# Mutational analysis of a nanobody against the Reut_A2732 MPN domain

The target was the MPN domain of the UPF0758 protein Reut_A2732 from *Cupriavidus pinatubonensis*.

Target sequence: GLDSPAAVRSYLRLTLAPLAQEVFVCLFLDTRNRMIASEELFRGTLNQTAVYPREVARRALAHNAASVIVAHNHPSGCCTPSQSDLQMTRMLARALDLIDVRLLDHFVVAGTHVHSFAEHGEL

Starting nanobody, numbered sequentially along the chain: QLQLVESGGGLVQAGGSMRLSCAASGSIIGYDFGWHRQAPGKQRELVAAIVEEGTLYDDSVKGRFTISRDNTKNTVYLQMNSLKVEDTAVYYCARASDDDDEPIYWGQGTQVTVSS

Here is the predicted structure of the unmutated complex.
Amino acid sequence: GLDSPAAVRSYLRLTLAPLAQEVFVCLFLDTRNRMIASEELFRGTLNQTAVYPREVARRALAHNAASVIVAHNHPSGCCTPSQSDLQMTRMLARALDLIDVRLLDHFVVAGTHVHSFAEHGEL
Amino acid sequence: QLQLVESGGGLVQAGGSMRLSCAASGSIIGYDFGWHRQAPGKQRELVAAIVEEGTLYDDSVKGRFTISRDNTKNTVYLQMNSLKVEDTAVYYCARASDDDDEPIYWGQGTQVTVSS
């Protein structure tokens, strides 16, 4: 299975980089950090659209996930997270923590670039 | 400059098998690869990936498609079994590196048509 940070980044780049729309995906992982499932939870214009923490939590519970990695793309090519991305990520992490699910990272994929929230201390 | 050339596509009857090849102009060692497909009117989507420590498949192809590589021939393969009409698409090979600053390189695509 997929169980290294480099493999996750490659998978996310391959999955998200070709998309013309913004999408939000969740990777659900077991206690050994192996990917159980990958789901696209939201698609379309994400200008003011919030990812719904209750939906991520519901899917995490459905998969019996121990942890989650989330990602979205910026078709514009700029991988810098927005203030909305930062706020959404904090809210998501708090919601998942209440159900004992860890948010391990949030990746922004923009063309050739990947931004990790964890590497930038933004979780 | 890296070139990726897909081959092996064509017409196949539903239930049949086909193997696609992605020949790289340079070494494939240390790189990750994906096979993507684009059906008419749809976005290009990843169907299989071979990354440094494993393989990953879209749910729609899991158990039917197998991605593999031959480092000595600098070639990545997609073995497609139990083909369905909905597998009809142009299939593209993509290469990614673990260096986030390097581009993803794409082939020109090969048409796969599955008839009922």

All structures were computed models, and the binding outcomes were predicted from them rather than measured.

## G34D+D100L

Carrying G34D+D100L, the binder was predicted to bind far less readily than the starting design, which remained the template. Gly34 in CDR1 had grazed target Leu14, while Asp100 in CDR3 had formed a salt bridge with target Arg9 and rested against Val114. The candidate could not be placed reliably. Either a charge crowded against Leu14 or the loss of the salt bridge could have been responsible.

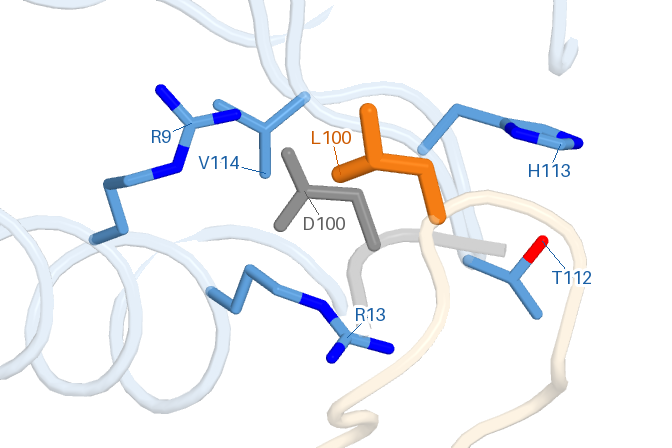
D100L, laid onto the template's pose near target Arg9 and Val114, with the old side chain gray, the new one orange and target residues blue. These views use one predicted model apiece and draw its polar contacts as dashes; the discussion ignores those that don't recur across predictions.

## E53Y

With E53Y, predicted binding weakened. Glu53 in CDR2 had made no consistent contact with the target, and the candidate's pose was uncertain, so the contacts offered no explanation.

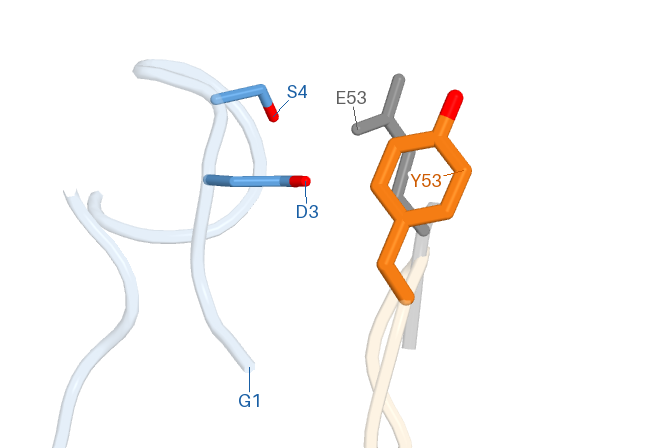
E53Y beside target Gly1, Asp3 and Ser4.

## V51A

In modelled binding, the V51A candidate was severely impaired. Val51 in CDR2 had nestled against target Leu2 and Ala7. No dependable pose emerged, but alanine was probably too small to fill this hydrophobic patch.

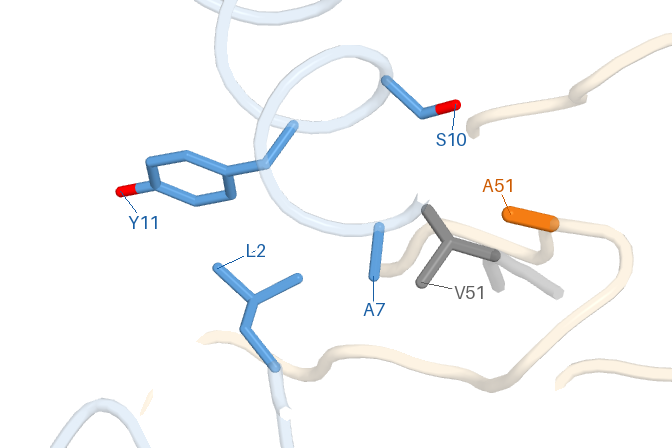
V51A among target Leu2, Ala7 and Tyr11.

## D100A

Against the template, D100A was predicted to lose on binding. Its placement was unresolved, but alanine lacks the carboxylate that had paired with target Arg9, suggesting that this charge pair helped hold CDR3 on the target.

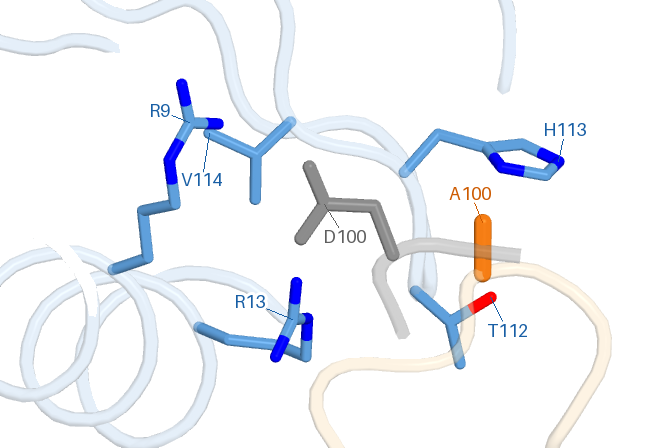
D100A with target Arg9, His113 and Val114.

## D100H+I104W

Evaluating D100H+I104W suggested much poorer predicted binding, and gave no trustworthy pose. Histidine could not reproduce the salt bridge to target Arg9, and tryptophan may have been too bulky where Ile104 had lain against target Arg13. The two effects could not be separated.

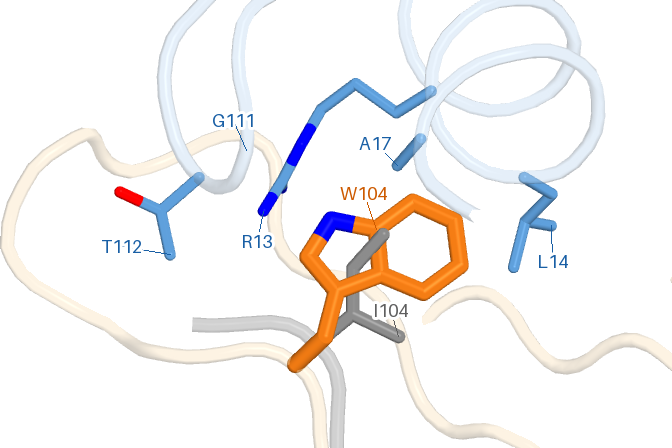
I104W, laid onto the template's pose near target Arg13, Leu14 and Thr112.

## E53H+S97W

Carrying E53H+S97W, the binder was expected to bind less readily. Glu53 had lacked a regular partner, and Ser97 in CDR3 had hydrogen-bonded to target Arg13 through its backbone. The candidate's orientation was uncertain, and neither mutation could be singled out.

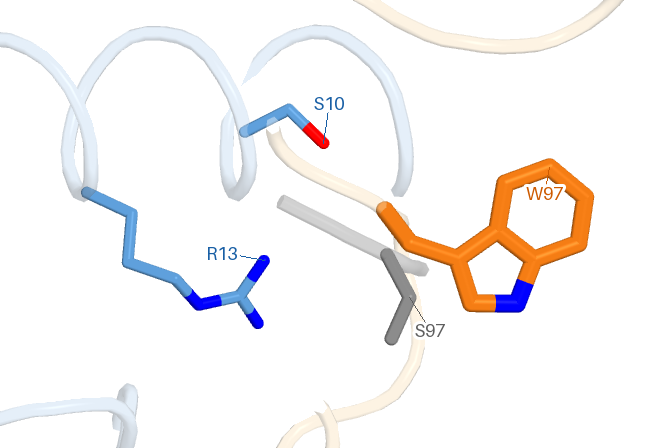
S97W beside target Ser10 and Arg13.

## D32L+D101Y

With D32L+D101Y, computed binding weakened sharply. Asp32 in CDR1 had sat against target Ser10 and formed a hydrogen bond that a leucine side chain cannot make, whereas Asp101 had only brushed target His113. Losing that bond was a plausible cause, but neither mutation was tested alone and the pose was unreliable.

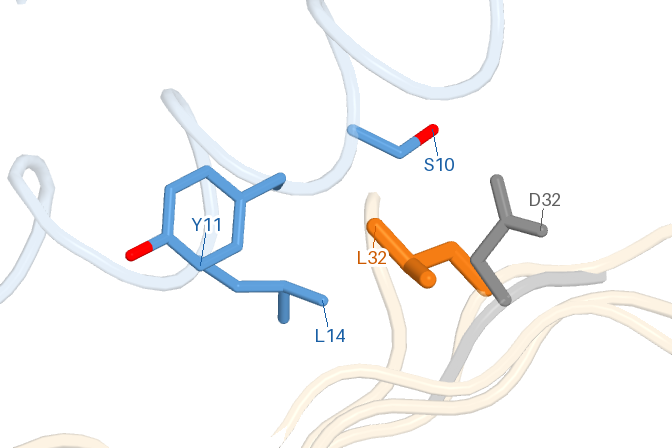
D32L, laid onto the template's pose near target Ser10, Tyr11 and Leu14.

## S97E

In predicted binding, the S97E candidate was essentially unchanged, and it was not adopted. Glu97 kept the hydrogen bond to target Arg13. Because that bond came from the binder's backbone, it could presumably survive a longer, charged side chain.

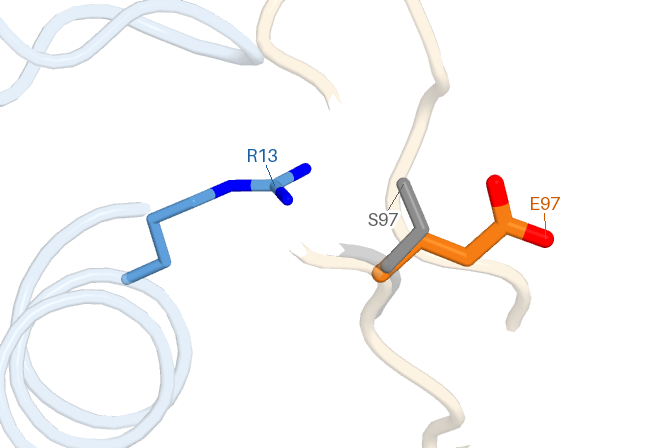
S97E next to target Arg13.

## E102S

Against the template, E102S roughly tied on predicted binding and was set aside. Like the glutamate, Ser102 in CDR3 bonded to target Arg13 through its backbone, so the charge appeared dispensable. Elsewhere, binder Glu52 lost its hydrogen bond to target Ser4 without evident cost.

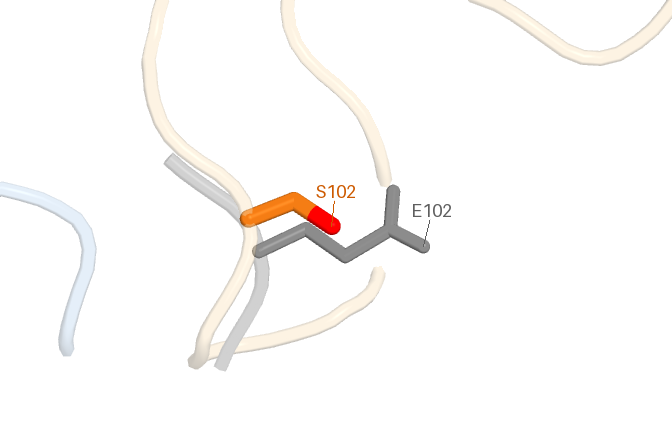
E102S, with no target residue close enough to be drawn.

## S97T

Modelling S97T suggested much better binding, and this candidate became the template. The backbone of Thr97 bonded to target Ser10 as well as Arg13, and binder Asp100 gained contact with target His113. Threonine branches at its β-carbon, which restricts backbone motion and may have settled CDR3 against the target helix.

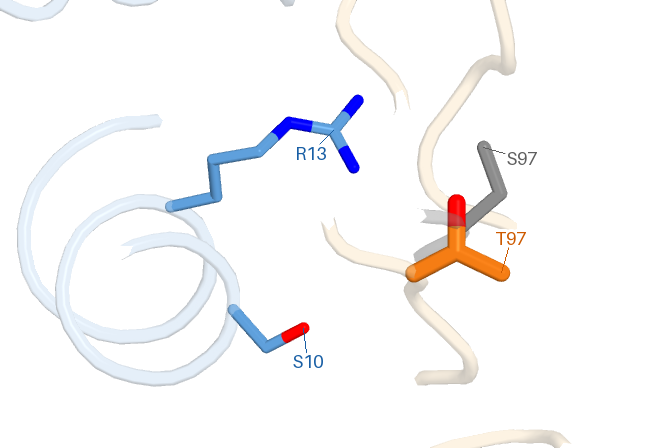
S97T with target Ser10 and Arg13.

## L56F

Carrying L56F, the binder was predicted to bind less readily than the S97T template. Leu56 in CDR2 had contacted target Leu2, Tyr11 and Met35, but Phe56 no longer reached Leu2. The flat, rigid ring apparently fitted this patch less well with the surrounding loop unchanged.

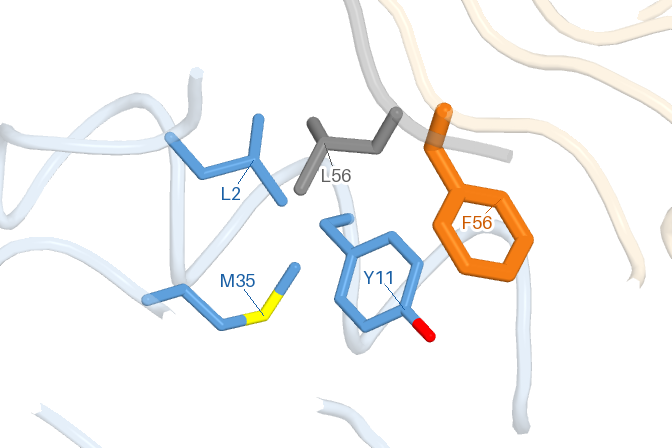
L56F among target Leu2, Tyr11 and Met35.

## T97N

With T97N, modelled binding weakened. Asn97 retained the backbone hydrogen bonds to target Ser10 and Arg13, so the contacts did not account for the decline. It was, however, consistent with a shaping role for the β-branch, which asparagine lacks.

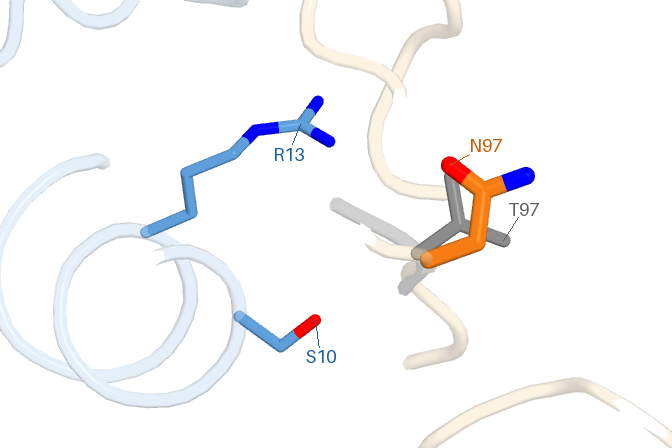
T97N beside target Ser10 and Arg13.

## D98I

In computed binding, the D98I candidate was greatly impaired. Asp98 in CDR3 had lain against target Ala6 and Arg9, with its backbone bonded to Ser10. Ile98 kept only the Ala6 contact, and binder Asp100 lost touch with target His113. A bulky, branched residue here may have displaced the loop.

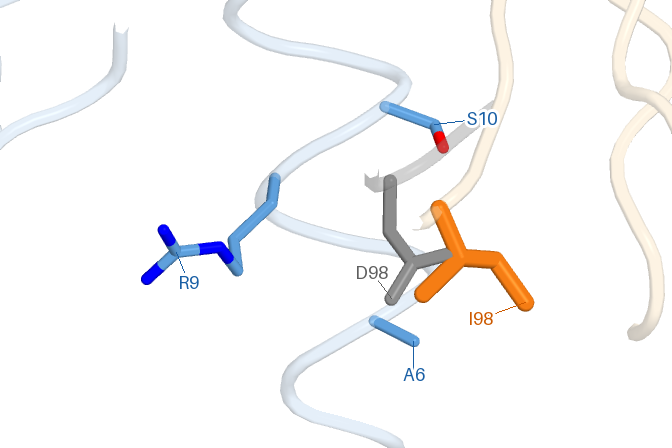
D98I near target Ala6, Arg9 and Ser10.

## D98G

Against the template, D98G was predicted to win on binding, and it was carried forward alongside S97T. Gly98 gave up the aspartate's firmer contacts and merely skimmed target Ala6, Arg9, Ser10 and Arg13, so contacts alone did not explain the gain. Together with the isoleucine result, it suggested that the loop benefited from clearance or from backbone angles that glycine adopts easily.

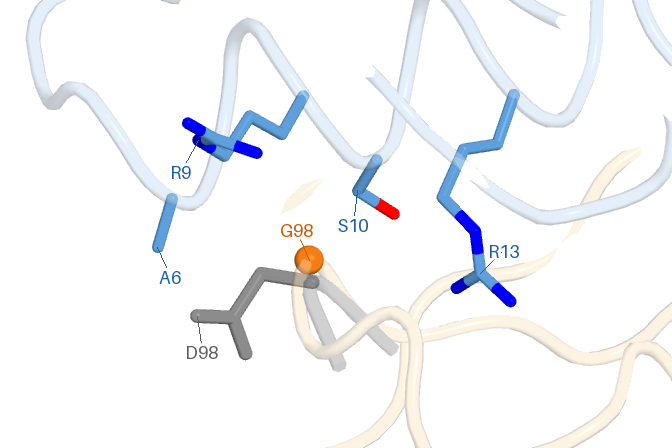
D98G near target Ala6, Arg9, Ser10 and Arg13.

## G54S+L56F

Modelling G54S+L56F suggested better binding, and both mutations entered the template. Gly54 in CDR2 had made no lasting contact, whereas Ser54 rested on target Gly1 and hydrogen-bonded to its backbone. Phe56 this time reached target Leu2 as well as Tyr11 and Met35. In the binder's framework, Glu45 gained contact with target Leu19, while His36 and Leu46 lost their packing against target Leu14 and Tyr11, respectively.

Since L56F alone had been unfavorable, Ser54 may have held the start of the target chain within reach of the ring. The template had also acquired D98G in the meantime, which left this interpretation tentative.

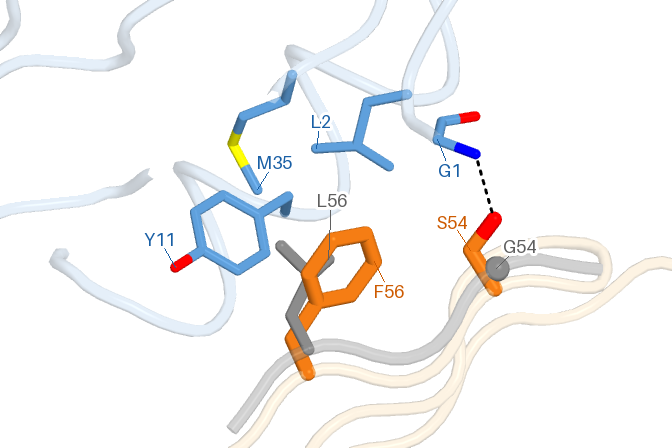
G54S+L56F with target Gly1, Leu2, Tyr11 and Met35.

## E52G

Carrying E52G, the binder was expected to bind much as before, and the template was retained. Glu52 in CDR2 had bonded to target Ser4 and touched Ala7, but had also lain near the negatively charged target Asp3. Glycine kept none of these interactions, so relief from repulsion may have offset the lost contacts.

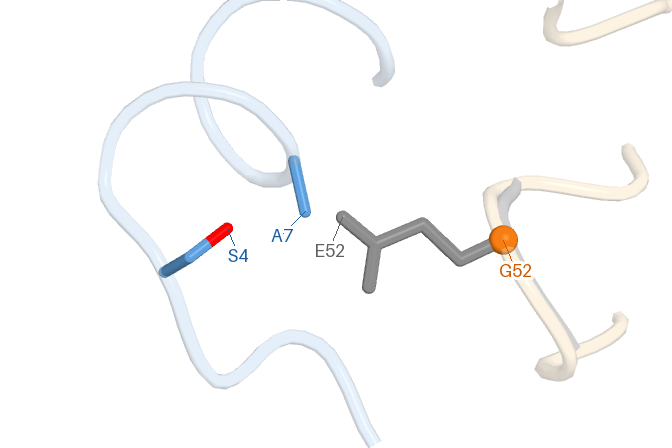
E52G beside target Ser4 and Ala7.

## V51P

With V51P, predicted binding weakened. Val51 had by now engaged target Leu2, Ala7 and Tyr11, of which proline kept only Leu2. New packing of binder His36 on target Leu14 and binder Ala49 on target Tyr11 evidently did not compensate. Like alanine, proline probably filled the patch less completely than valine.

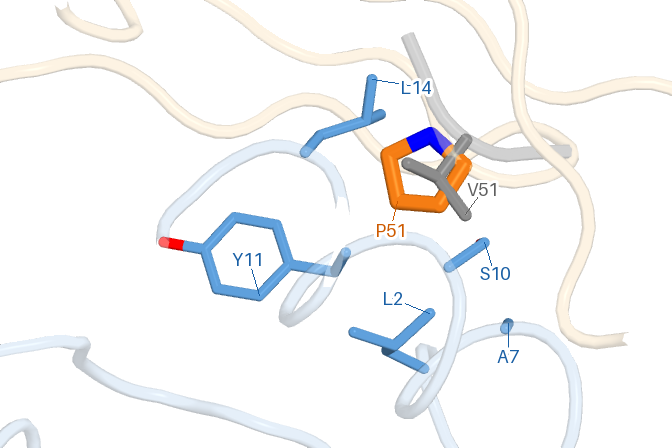
V51P among target Leu2, Ala7, Tyr11 and Leu14.

## T97W

In modelled binding, the T97W candidate was impaired. The backbone hydrogen bond to target Arg13 persisted, but binder Ile104 lost contact with target Thr112. Exchanging the compact β-branched residue for a large ring may have altered the shape of CDR3.

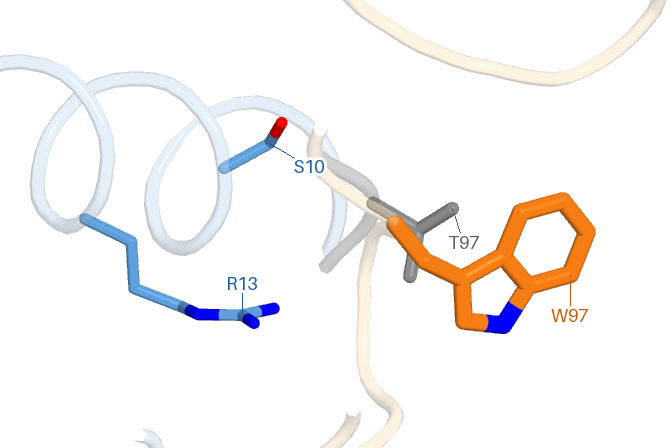
T97W next to target Ser10 and Arg13.

## F56P

Against the template, F56P approximately tied on predicted binding and was not adopted. Pro56 kept target Tyr11 and Met35 but lost Leu2, which binder Ser54 now touched while giving up its hydrogen bond to target Gly1. Binder His36 and Leu46 regained their packing on target Leu14 and Tyr11, and binder Glu45 parted from target Leu19. These exchanges appeared to balance.

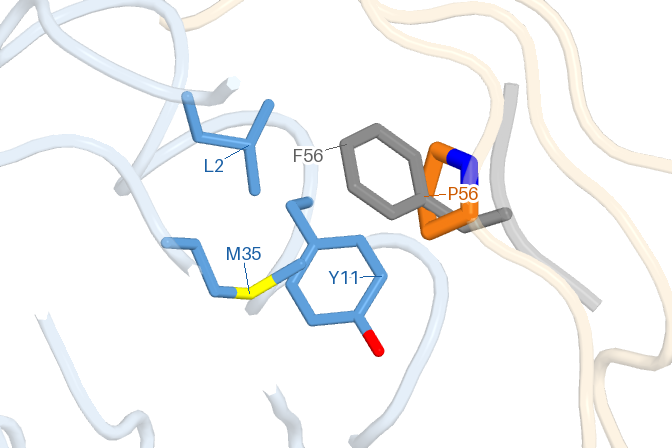
F56P among target Leu2, Tyr11 and Met35.

## G54S+L56F+S97T+D98G

The best design overall combined G54S+L56F+S97T+D98G. It was predicted to bind far better than the starting nanobody, and its interface was modelled with confidence.

Final sequence: QLQLVESGGGLVQAGGSMRLSCAASGSIIGYDFGWHRQAPGKQRELVAAIVEESTFYDDSVKGRFTISRDNTKNTVYLQMNSLKVEDTAVYYCARATGDDDEPIYWGQGTQVTVSS

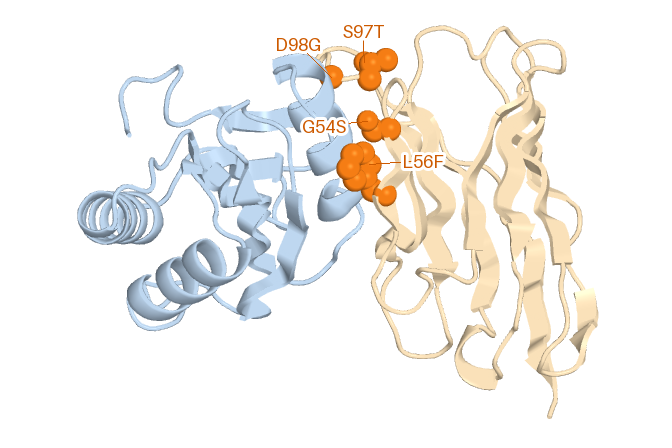
The whole final complex, with the target pale blue, the binder pale orange and the side chains that differ from the start as orange spheres.

The predictions favored a CDR3 that presented its backbone to target Arg13, as binder residues 97, 99 and 102 did in the final model. Threonine was the best residue tried at 97, and glycine at 98, probably for reasons of loop shape. An acidic residue was preferred at 100, where aspartate paired with target Arg9 and lay against His113 and Val114.

In CDR2, the models favored valine at 51 against target Leu2, Ala7 and Tyr11, and a small hydrogen-bonding serine at 54 together with a nonpolar residue at 56. Phenylalanine and proline served about equally there when Ser54 was present.

Several other binder residues contributed contacts but were never varied alone. Asp32 bonded to target Ser10, and Ile104 lay against target Arg13 and Thr112. Framework residues His36, Gln43, Glu45, Leu46 and Trp106 lined the target from Leu14 to Ala20, with Glu45 also forming a salt bridge to target Arg43.

The predictions tolerated glycine at binder position 52 and serine at 102. They argued against alanine or proline at 51, tyrosine at 53, replacing Thr97 with asparagine or tryptophan, a bulky isoleucine at 98, and removing the negative charge at 100.